Q: The starting design is a helical minibinder against an NlpE-like protein from Christiangramia.

Target: MKSTTYIFLFISIFLFACKSEVPEKPEEASVEKQEIAAPKTESIQKIECYTYLENKDTIFMALRIKDDSIVEGDLSYSLFEKDQNKGSIRGRISNDSLFASYQFSSEGKDSEREVFFLKSPDGFVEGFTETEESDGKTSFRNKDFKLNDRYILQRTDCR

Binder: DFDEEDFEEFRKIMRKKAKGSYGSRYRRYYNRLRRELFKILLRRIDPDNEDELQKYAEYFLRKFGLPKSKNYKKYVREIIELLRRIARRLKRQ

Backbone model:
């Protein structure tokens, strides 16, 4: 009863590896008209950037969106006479709602909090609700968000 | 001042065209959230900016109503007139 399982798993791995290869280099004729084709390593990603810039306040958000749902990016807050926050976000977007984890530095210390943004015709509007802190992370206690009406992050070119 | 009657007039236009796509709890959640957005945008809109009015009307029709109706253009115009009237009232105050 003890050794039969290992043999099947090992064979499965080999069969999968053989199947994963495209059958032999199909690179004839069509390459001839073109320069060497660039490596096909990109996944389908959309890159969108959003900025709030008014007076001495700046908020910048860059989004790399995969499959219209998986989001990675950058987020920074440089508000007048406040500590600056700079870091990365990782999360999901659905129904114009971006829900993500924000890992950032402020005054040289790393922190993590959840963020919520709602996409509007004018750009993203940040939302907030009750939070709780556990193990150095700040999380929302619920999804009953209120929208911040001071800042709309408008679509801009990526820098 | 913006009031709930303005939003209810907007909802009456949308209700005639809308069919539920999700459960009522899910729809109520996003409708509440977008109502806050509606108030925010209306205070910022220029009632003389036709492109902005068009953009907002299409957004709200798509999110609350019928994005693929054959009467789409008619409904967009109805919403534009409502948004323009509300925005002009808010600017006079």
């Amino acid at each position: 009863m003890k050794s039969t399982t290992y043999i099947f798993l090992f064979i499965s791995i080999f069969l999968f590896a053989c199947k994963s290869e495209v059958p032999e280099k199909p690179e004839e004729a069509s390459v001839e008209k073109q320069e060497i084709a660039a490596p096909k390593t990109e996944s389908i990603q959309k890159i969108e950037c959003y900025t709030y810039l008014e007076n001495k306040d700046t908020i910048f958000m860059a989004l790399r969106i995969k499959d219209d749902s998986i989001v990675e990016g950058d987020l920074s807050y440089s508000l007048f006479e406040k500590d600056q926050n700079k870091g990365s976000i990782r999360g999901r977007i659905s129904n114009d709602s971006l829900f993500a984890s924000y890992q950032f530095s402020s005054e040289g210390k790393d922190s993590e909090r959840e963020v919520f943004f709602l996409k509007s015709p004018d750009g993203f509007v940040e939302g907030f609700t009750e939070t709780e802190e556990s193990d150095g992370k700040t999380s929302f206690r619920n999804k009953d968000f209120k929208l911040n009406d001071r800042y709309i992050l408008q679509r801009t070119d990526c820098r | 001042d913006f009031d709930e009657e303005d939003f209810e007039e907007f909802r009456k236009i949308m209700r005639k065209k809308a069919k539920g796509s999700y459960g009522s709890r899910y729809r109520r959640y996003y409708n509440r959230l977008r109502r806050e957005l509606f108030k925010i945008l209306l205070r910022r809109i220029d009632p003389d900016n036709e492109d902005e009015l068009q953009k907002y009307a299409e957004y709200f029709l798509r999110k609350f109503g019928l994005p693929k109706s054959k009467n789409y253009k008619k409904y967009v115009r109805e919403i534009i007139e409502l948004l323009r009237r509300i925005a002009r009232r808010l600017k006079r105050q």

How does it sit?

A: The complexes are computer models, and every binding outcome is predicted from them, not measured. Binder helix 2 lies across the target's strands, meeting Phe116, Leu118 and Leu147. Helix 3 rests against the target loop carrying Pro121 and Asp122. This design is the reference until a variant improves on it.

Q: What do E36F, L41I and K55I do together?

A: Binder Glu36 hydrogen-bonds to the backbone of target Leu147. Leu41 and Lys55 touch target Pro121, and the lysine pairs with Asp122. The variant is predicted to destabilize the complex greatly. No reliable pose emerges; losing the polar links may matter, but no mutation can be singled out.

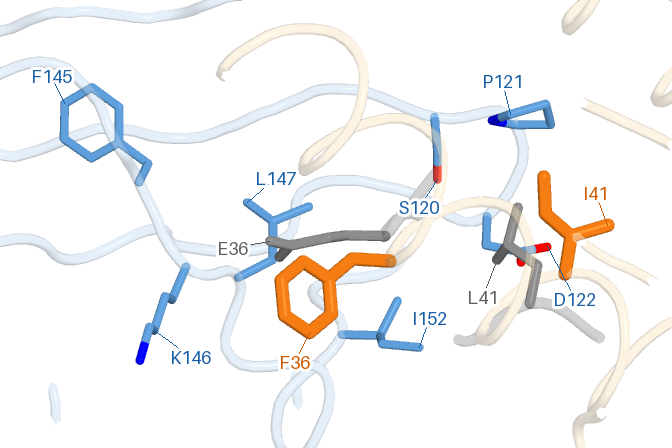
E36F and L41I near target Pro121 and Leu147, with old side chains gray, new ones orange and target residues blue. These views use one predicted model apiece and draw its polar contacts as dashes; a bond that most other predictions lack is treated as absent in the text.

Q: What about I40W, Y56H and K63H?

A: Binder Ile40 lies against target Leu147 and Asp149, Tyr56 contacts Pro121 and Asp122, and Lys63 pairs with Asp96. Strong destabilization is predicted. The binder shifts, with Trp40 meeting target Val125, Asn148 and Ile152. His56 keeps a hydrogen bond to Asp122, but His63 only grazes Asp96. Tryptophan's bulk may displace the helix.

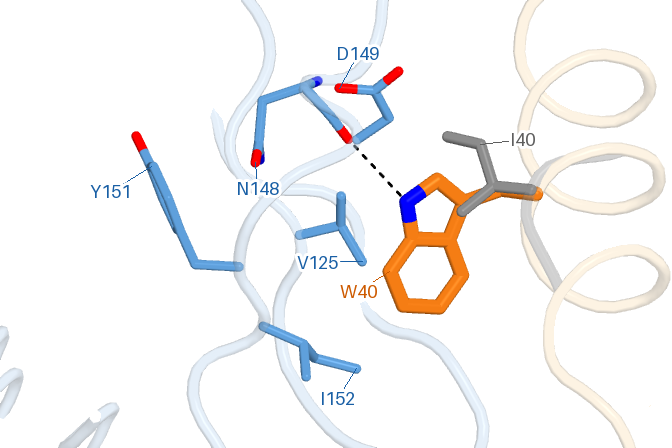
I40W near target Val125, Asn148 and Ile152.

Q: And S24K alone?

A: Binder Ser24 has no lasting contact with the target. The mutation is predicted to destabilize the complex. Lysine makes none either, so contacts leave this unexplained.

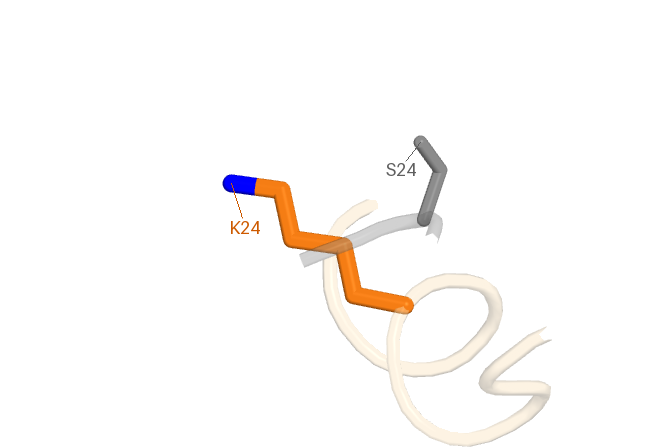
S24K, with no target residue close enough to draw.

Q: How does R34L fare?

A: Binder Arg34 hydrogen-bonds to the backbone of target Asn95. Predicted stability is essentially unchanged, and the reference stays. Leucine loses that bond, and other contacts around Asn95 and Asp96 fade. New ones may compensate, including binder Leu37 against target Leu147 and binder Arg44 paired with target Asp122.

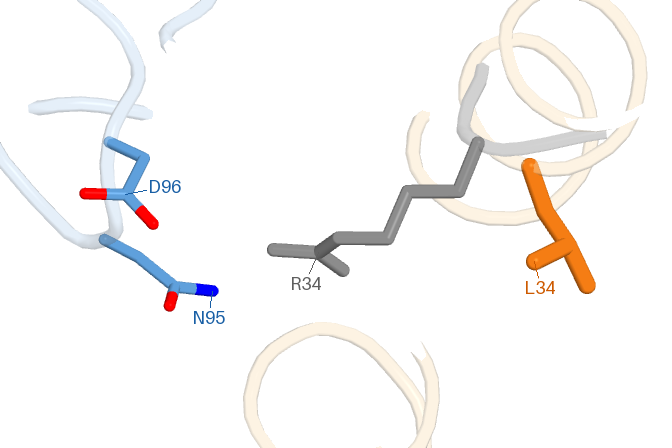
R34L beside target Asn95 and Asp96.

Q: What happens with Y59E?

A: Binder Tyr59, in helix 3, rests on target Pro121. Glutamate is predicted to destabilize the complex severely, and the binder cannot be placed with confidence. Aromatic rings stack well on proline, whereas a carboxylate probably suits neither that surface nor the neighboring Asp122.

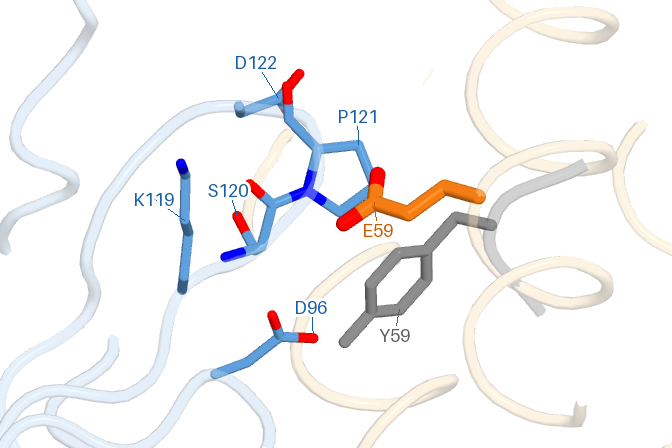
Y59E overlaid on the reference pose, near target Pro121 and Asp122.

Q: And Y26K, L37V and Y59N?

A: Binder Tyr26 brushes target Asn95, Leu37 contacts Leu118 and Ser120, and Tyr59 covers Pro121. The prediction is a much less stable complex. The pose is uncertain, though smaller side chains at 37 and 59 could give up useful packing.

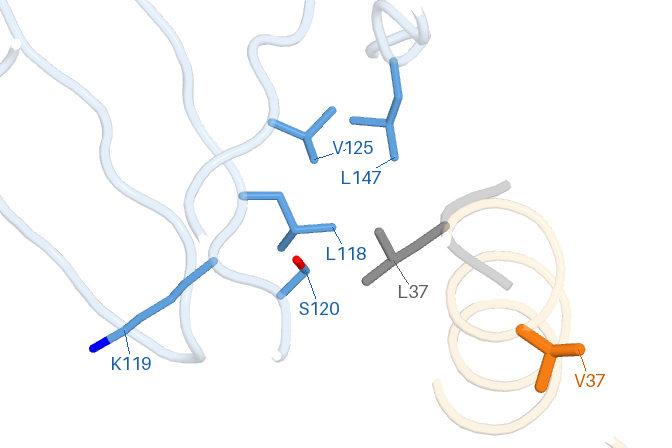
L37V overlaid on the reference pose, near target Leu118 and Ser120.

Q: What does R32N do?

A: Binder Arg32, in helix 2, forms a salt bridge with target Asp144. This mutation is predicted to stabilize the complex, and the variant becomes the reference. Asn32 sits against Asp144 and hydrogen-bonds to the backbone of target Phe145. Binder Arg28 takes over the salt bridge, while Tyr29 gains contacts with target Ser97 and Phe99. The shorter side chain may let the helix settle closer.

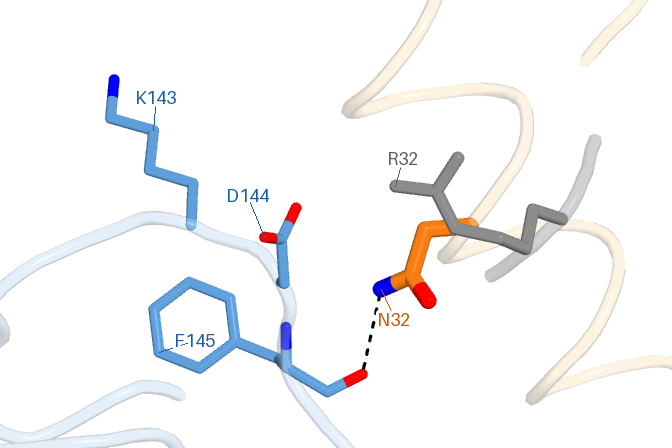
R32N beside target Lys143, Asp144 and Phe145.

Q: From there, what about R28M, R44Y and Y59L?

A: Binder Arg28 and Arg44 now pair with target Asp144 and Asp122, respectively. Tyr59 lies on target Ser120 and Pro121 and bonds to the Lys119 backbone. A large destabilization is predicted, with no dependable pose. Removing the charges, the ring or both could be responsible.

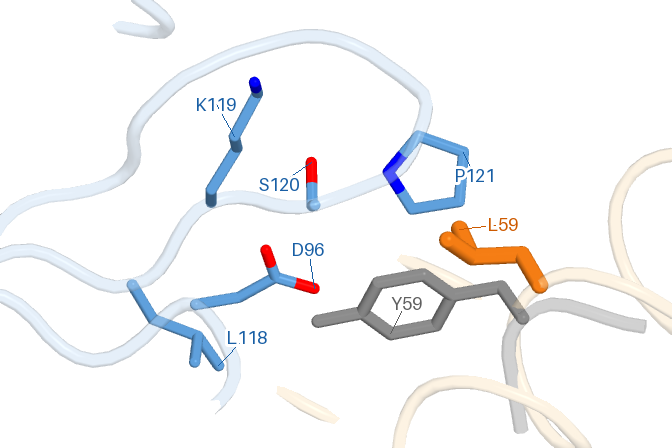
Y59L overlaid on the reference pose, near target Lys119, Ser120 and Pro121.

Q: How about Y29F, K55R and R77Q?

A: Binder Tyr29 hydrogen-bonds to target Ser97 and touches Phe99 and Lys143. Lys55 meets target Pro121 and Asp122, while Arg77, in helix 4, has no steady target partner. Together the mutations are predicted to stabilize the complex, and all join R32N in the reference. Phe29 nestles among target Phe99, Phe116, Phe145 and Lys143. Arg55 keeps the Asp122 salt bridge and bonds to the Pro121 backbone. Dropping the hydroxyl plausibly suits the aromatic patch, though the mutations' contributions cannot be separated.

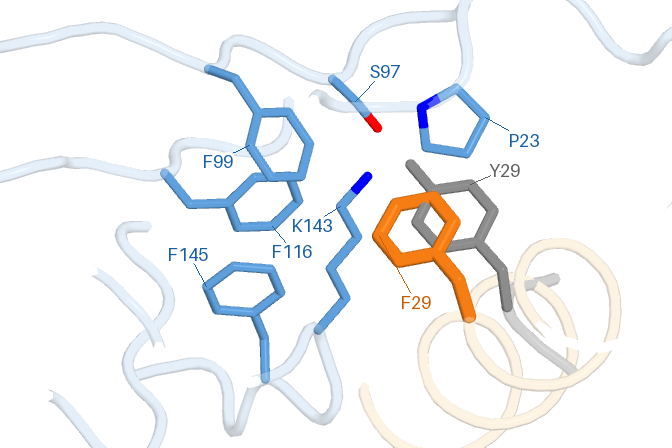
Y29F among target Phe99, Phe116, Lys143 and Phe145.

Q: What does K17R change?

A: Binder Lys17 occupies a loop and makes no persistent target contact. The complex is predicted to become less stable. Arginine finds no partner, and packing is lost between binder Arg28 and target Asp144, and between binder Leu37 and target Leu147. Why is unclear.

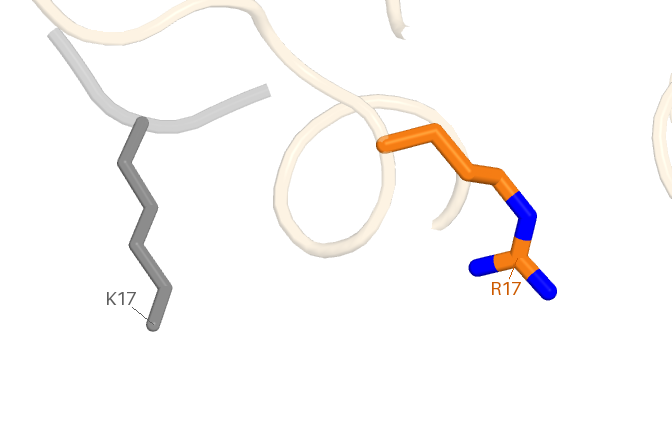
K17R, with no target residue in drawing range.

Q: And N49D?

A: Binder Asn49 is another loop residue without a regular target contact. Destabilization is predicted. Aspartate also stays unengaged, and binder Arg28 loses its packing against target Asp144, with no evident link to the mutation.

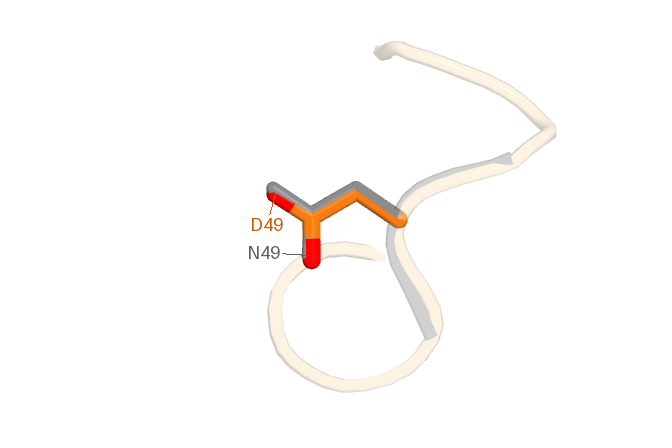
N49D, with no target residue near enough to show.

Q: What about K19E?

A: Binder Lys19, also in a loop, has no steady hold on the target. Glutamate is predicted to destabilize the complex sharply. It gains no contact, but the binder moves and loses packing at target Val125, Asp144 and Leu147. Charge reversal might weaken long-range attraction to this aspartate-rich site.

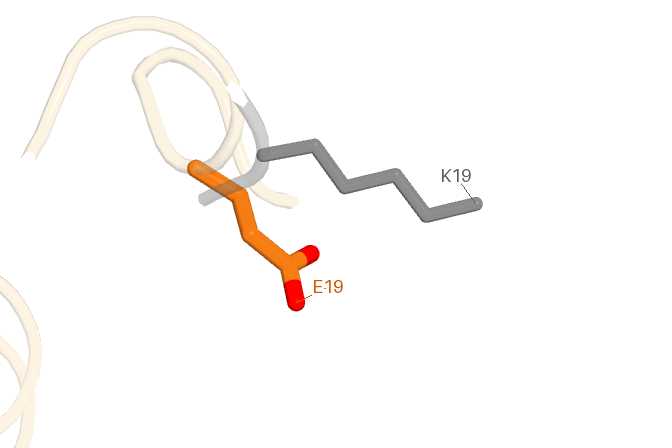
K19E, with no target residue close enough to appear.

Q: How do S24K, R25E and S69D fare?

A: None of these binder residues, in helix 2 and a loop, consistently touches the target. The predicted complex is far less stable. Their replacements make no steady contact either. Binder Tyr30 gains target Asn95, while Arg28 and Asn32 stop packing against target Asp144. Altered charge may contribute, but the contacts offer no direct explanation.

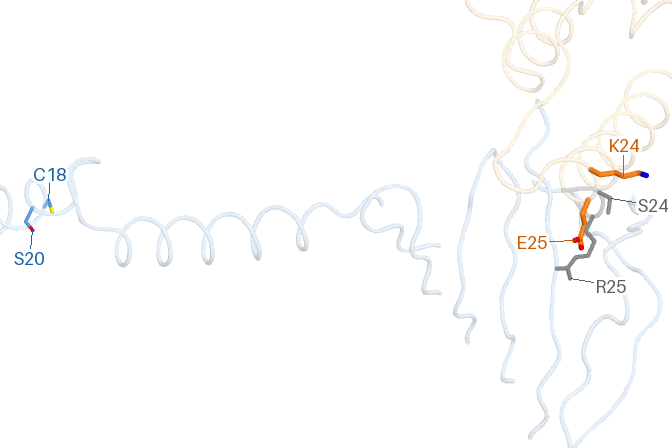
R25E and S24K, with target Cys18 and Ser20.

Q: What happens with E36N, K63Q and K70E?

A: Binder Glu36 lies along target Lys146 and Leu147, bonding to the latter's backbone. Lys63 bonds to the backbone of target Asn95, and loop residue Lys70 has no lasting contact. The set is predicted to destabilize the complex greatly. Asn36 keeps the backbone bond, but Gln63 merely brushes target Asp96. The pose changes, separating binder Arg28 from target Asp144 and binder Phe29 from target Phe99. Holding that bond with a shorter side chain may pull the helix out of place.

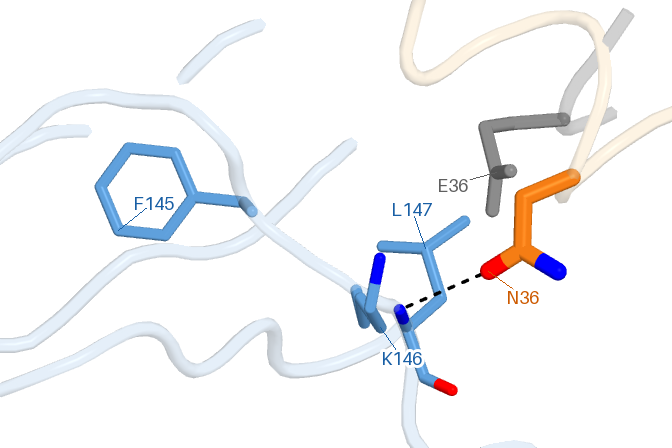
E36N beside target Phe145, Lys146 and Leu147.

Q: And E36N and K63Q with M14F?

A: Binder Met14, in helix 1, lacks steady target contact, while Glu36 and Lys63 make the backbone bonds just described. Again, strong destabilization is predicted. Phe14 adds no contact, the binder shifts, and Arg28 and Phe29 suffer the same losses. That points toward the shared mutations without distinguishing between them.

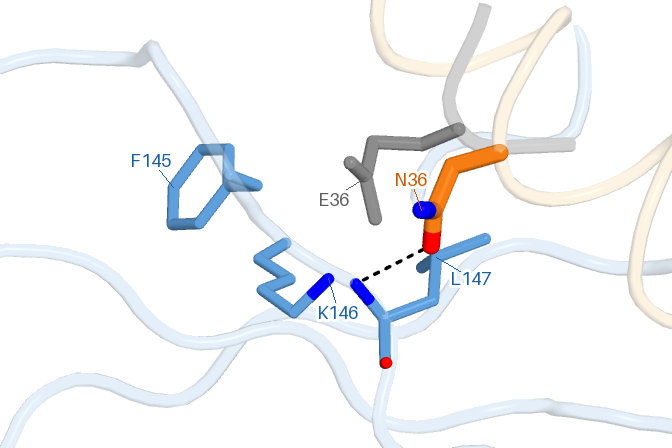
E36N in this variant, near target Lys146 and Leu147.

Q: What do F29Y, N32R and R55K do?

A: They restore starting residues. In the reference, binder Phe29 occupies the aromatic patch, while Asn32 and Arg55 bond to the backbones of target Phe145 and Pro121. The reversal is predicted to destabilize the complex substantially. Both backbone bonds disappear, and Tyr29 trades its packing for a hydrogen bond to target Ser97. Binder Gln77 remains, suggesting that R77Q alone does not account for the earlier gain.

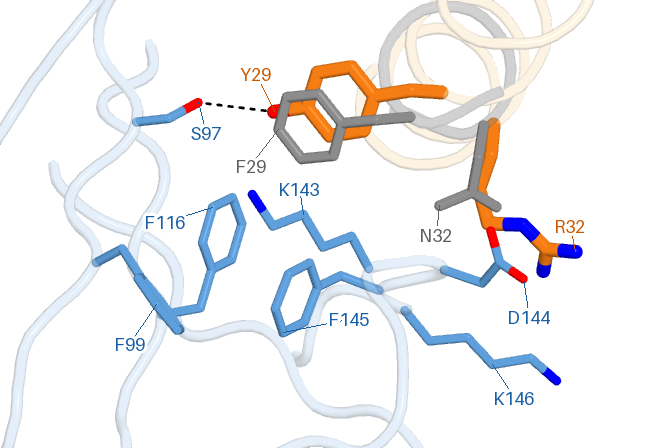
F29Y and N32R near target Ser97, Phe99, Asp144 and Phe145.

Q: Which design is best overall?

A: The one carrying Y29F, R32N, K55R and R77Q. Its interface is modeled with confidence, and its complex is predicted to be far more stable than the starting one.

Sequence: DFDEEDFEEFRKIMRKKAKGSYGSRYRRFYNNLRRELFKILLRRIDPDNEDELQRYAEYFLRKFGLPKSKNYKKYVQEIIELLRRIARRLKRQ

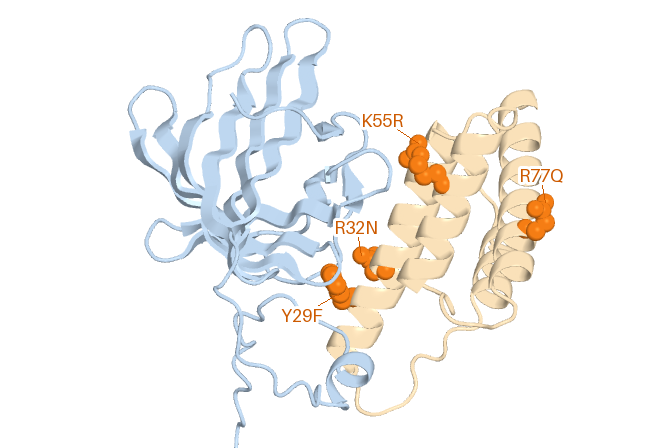
The final complex, with the target pale blue, the binder pale orange and the mutated side chains as orange spheres.

Q: What does this target want from a binder?

A: The predictions favor a nonpolar stripe along binder helix 2: phenylalanine at 29 for the target's aromatic patch, then Leu33, Leu37 and Ile40 across target Phe116, Leu118, Val125 and Leu147. Alongside it, they favor polar side chains sized to reach the target backbone, as binder Asn32 and Glu36 do. Helix 3 does best with tyrosine at 59 over target Pro121, and binder arginines at 28, 44 and 55 complement target Asp144 and Asp122.

They disfavor replacing binder Tyr59 and adding negative charge, even outside the interface, although extra positive charge is no sure gain. Enlarging position 40 or shortening 36 also looks risky, but that evidence comes only from combined mutations.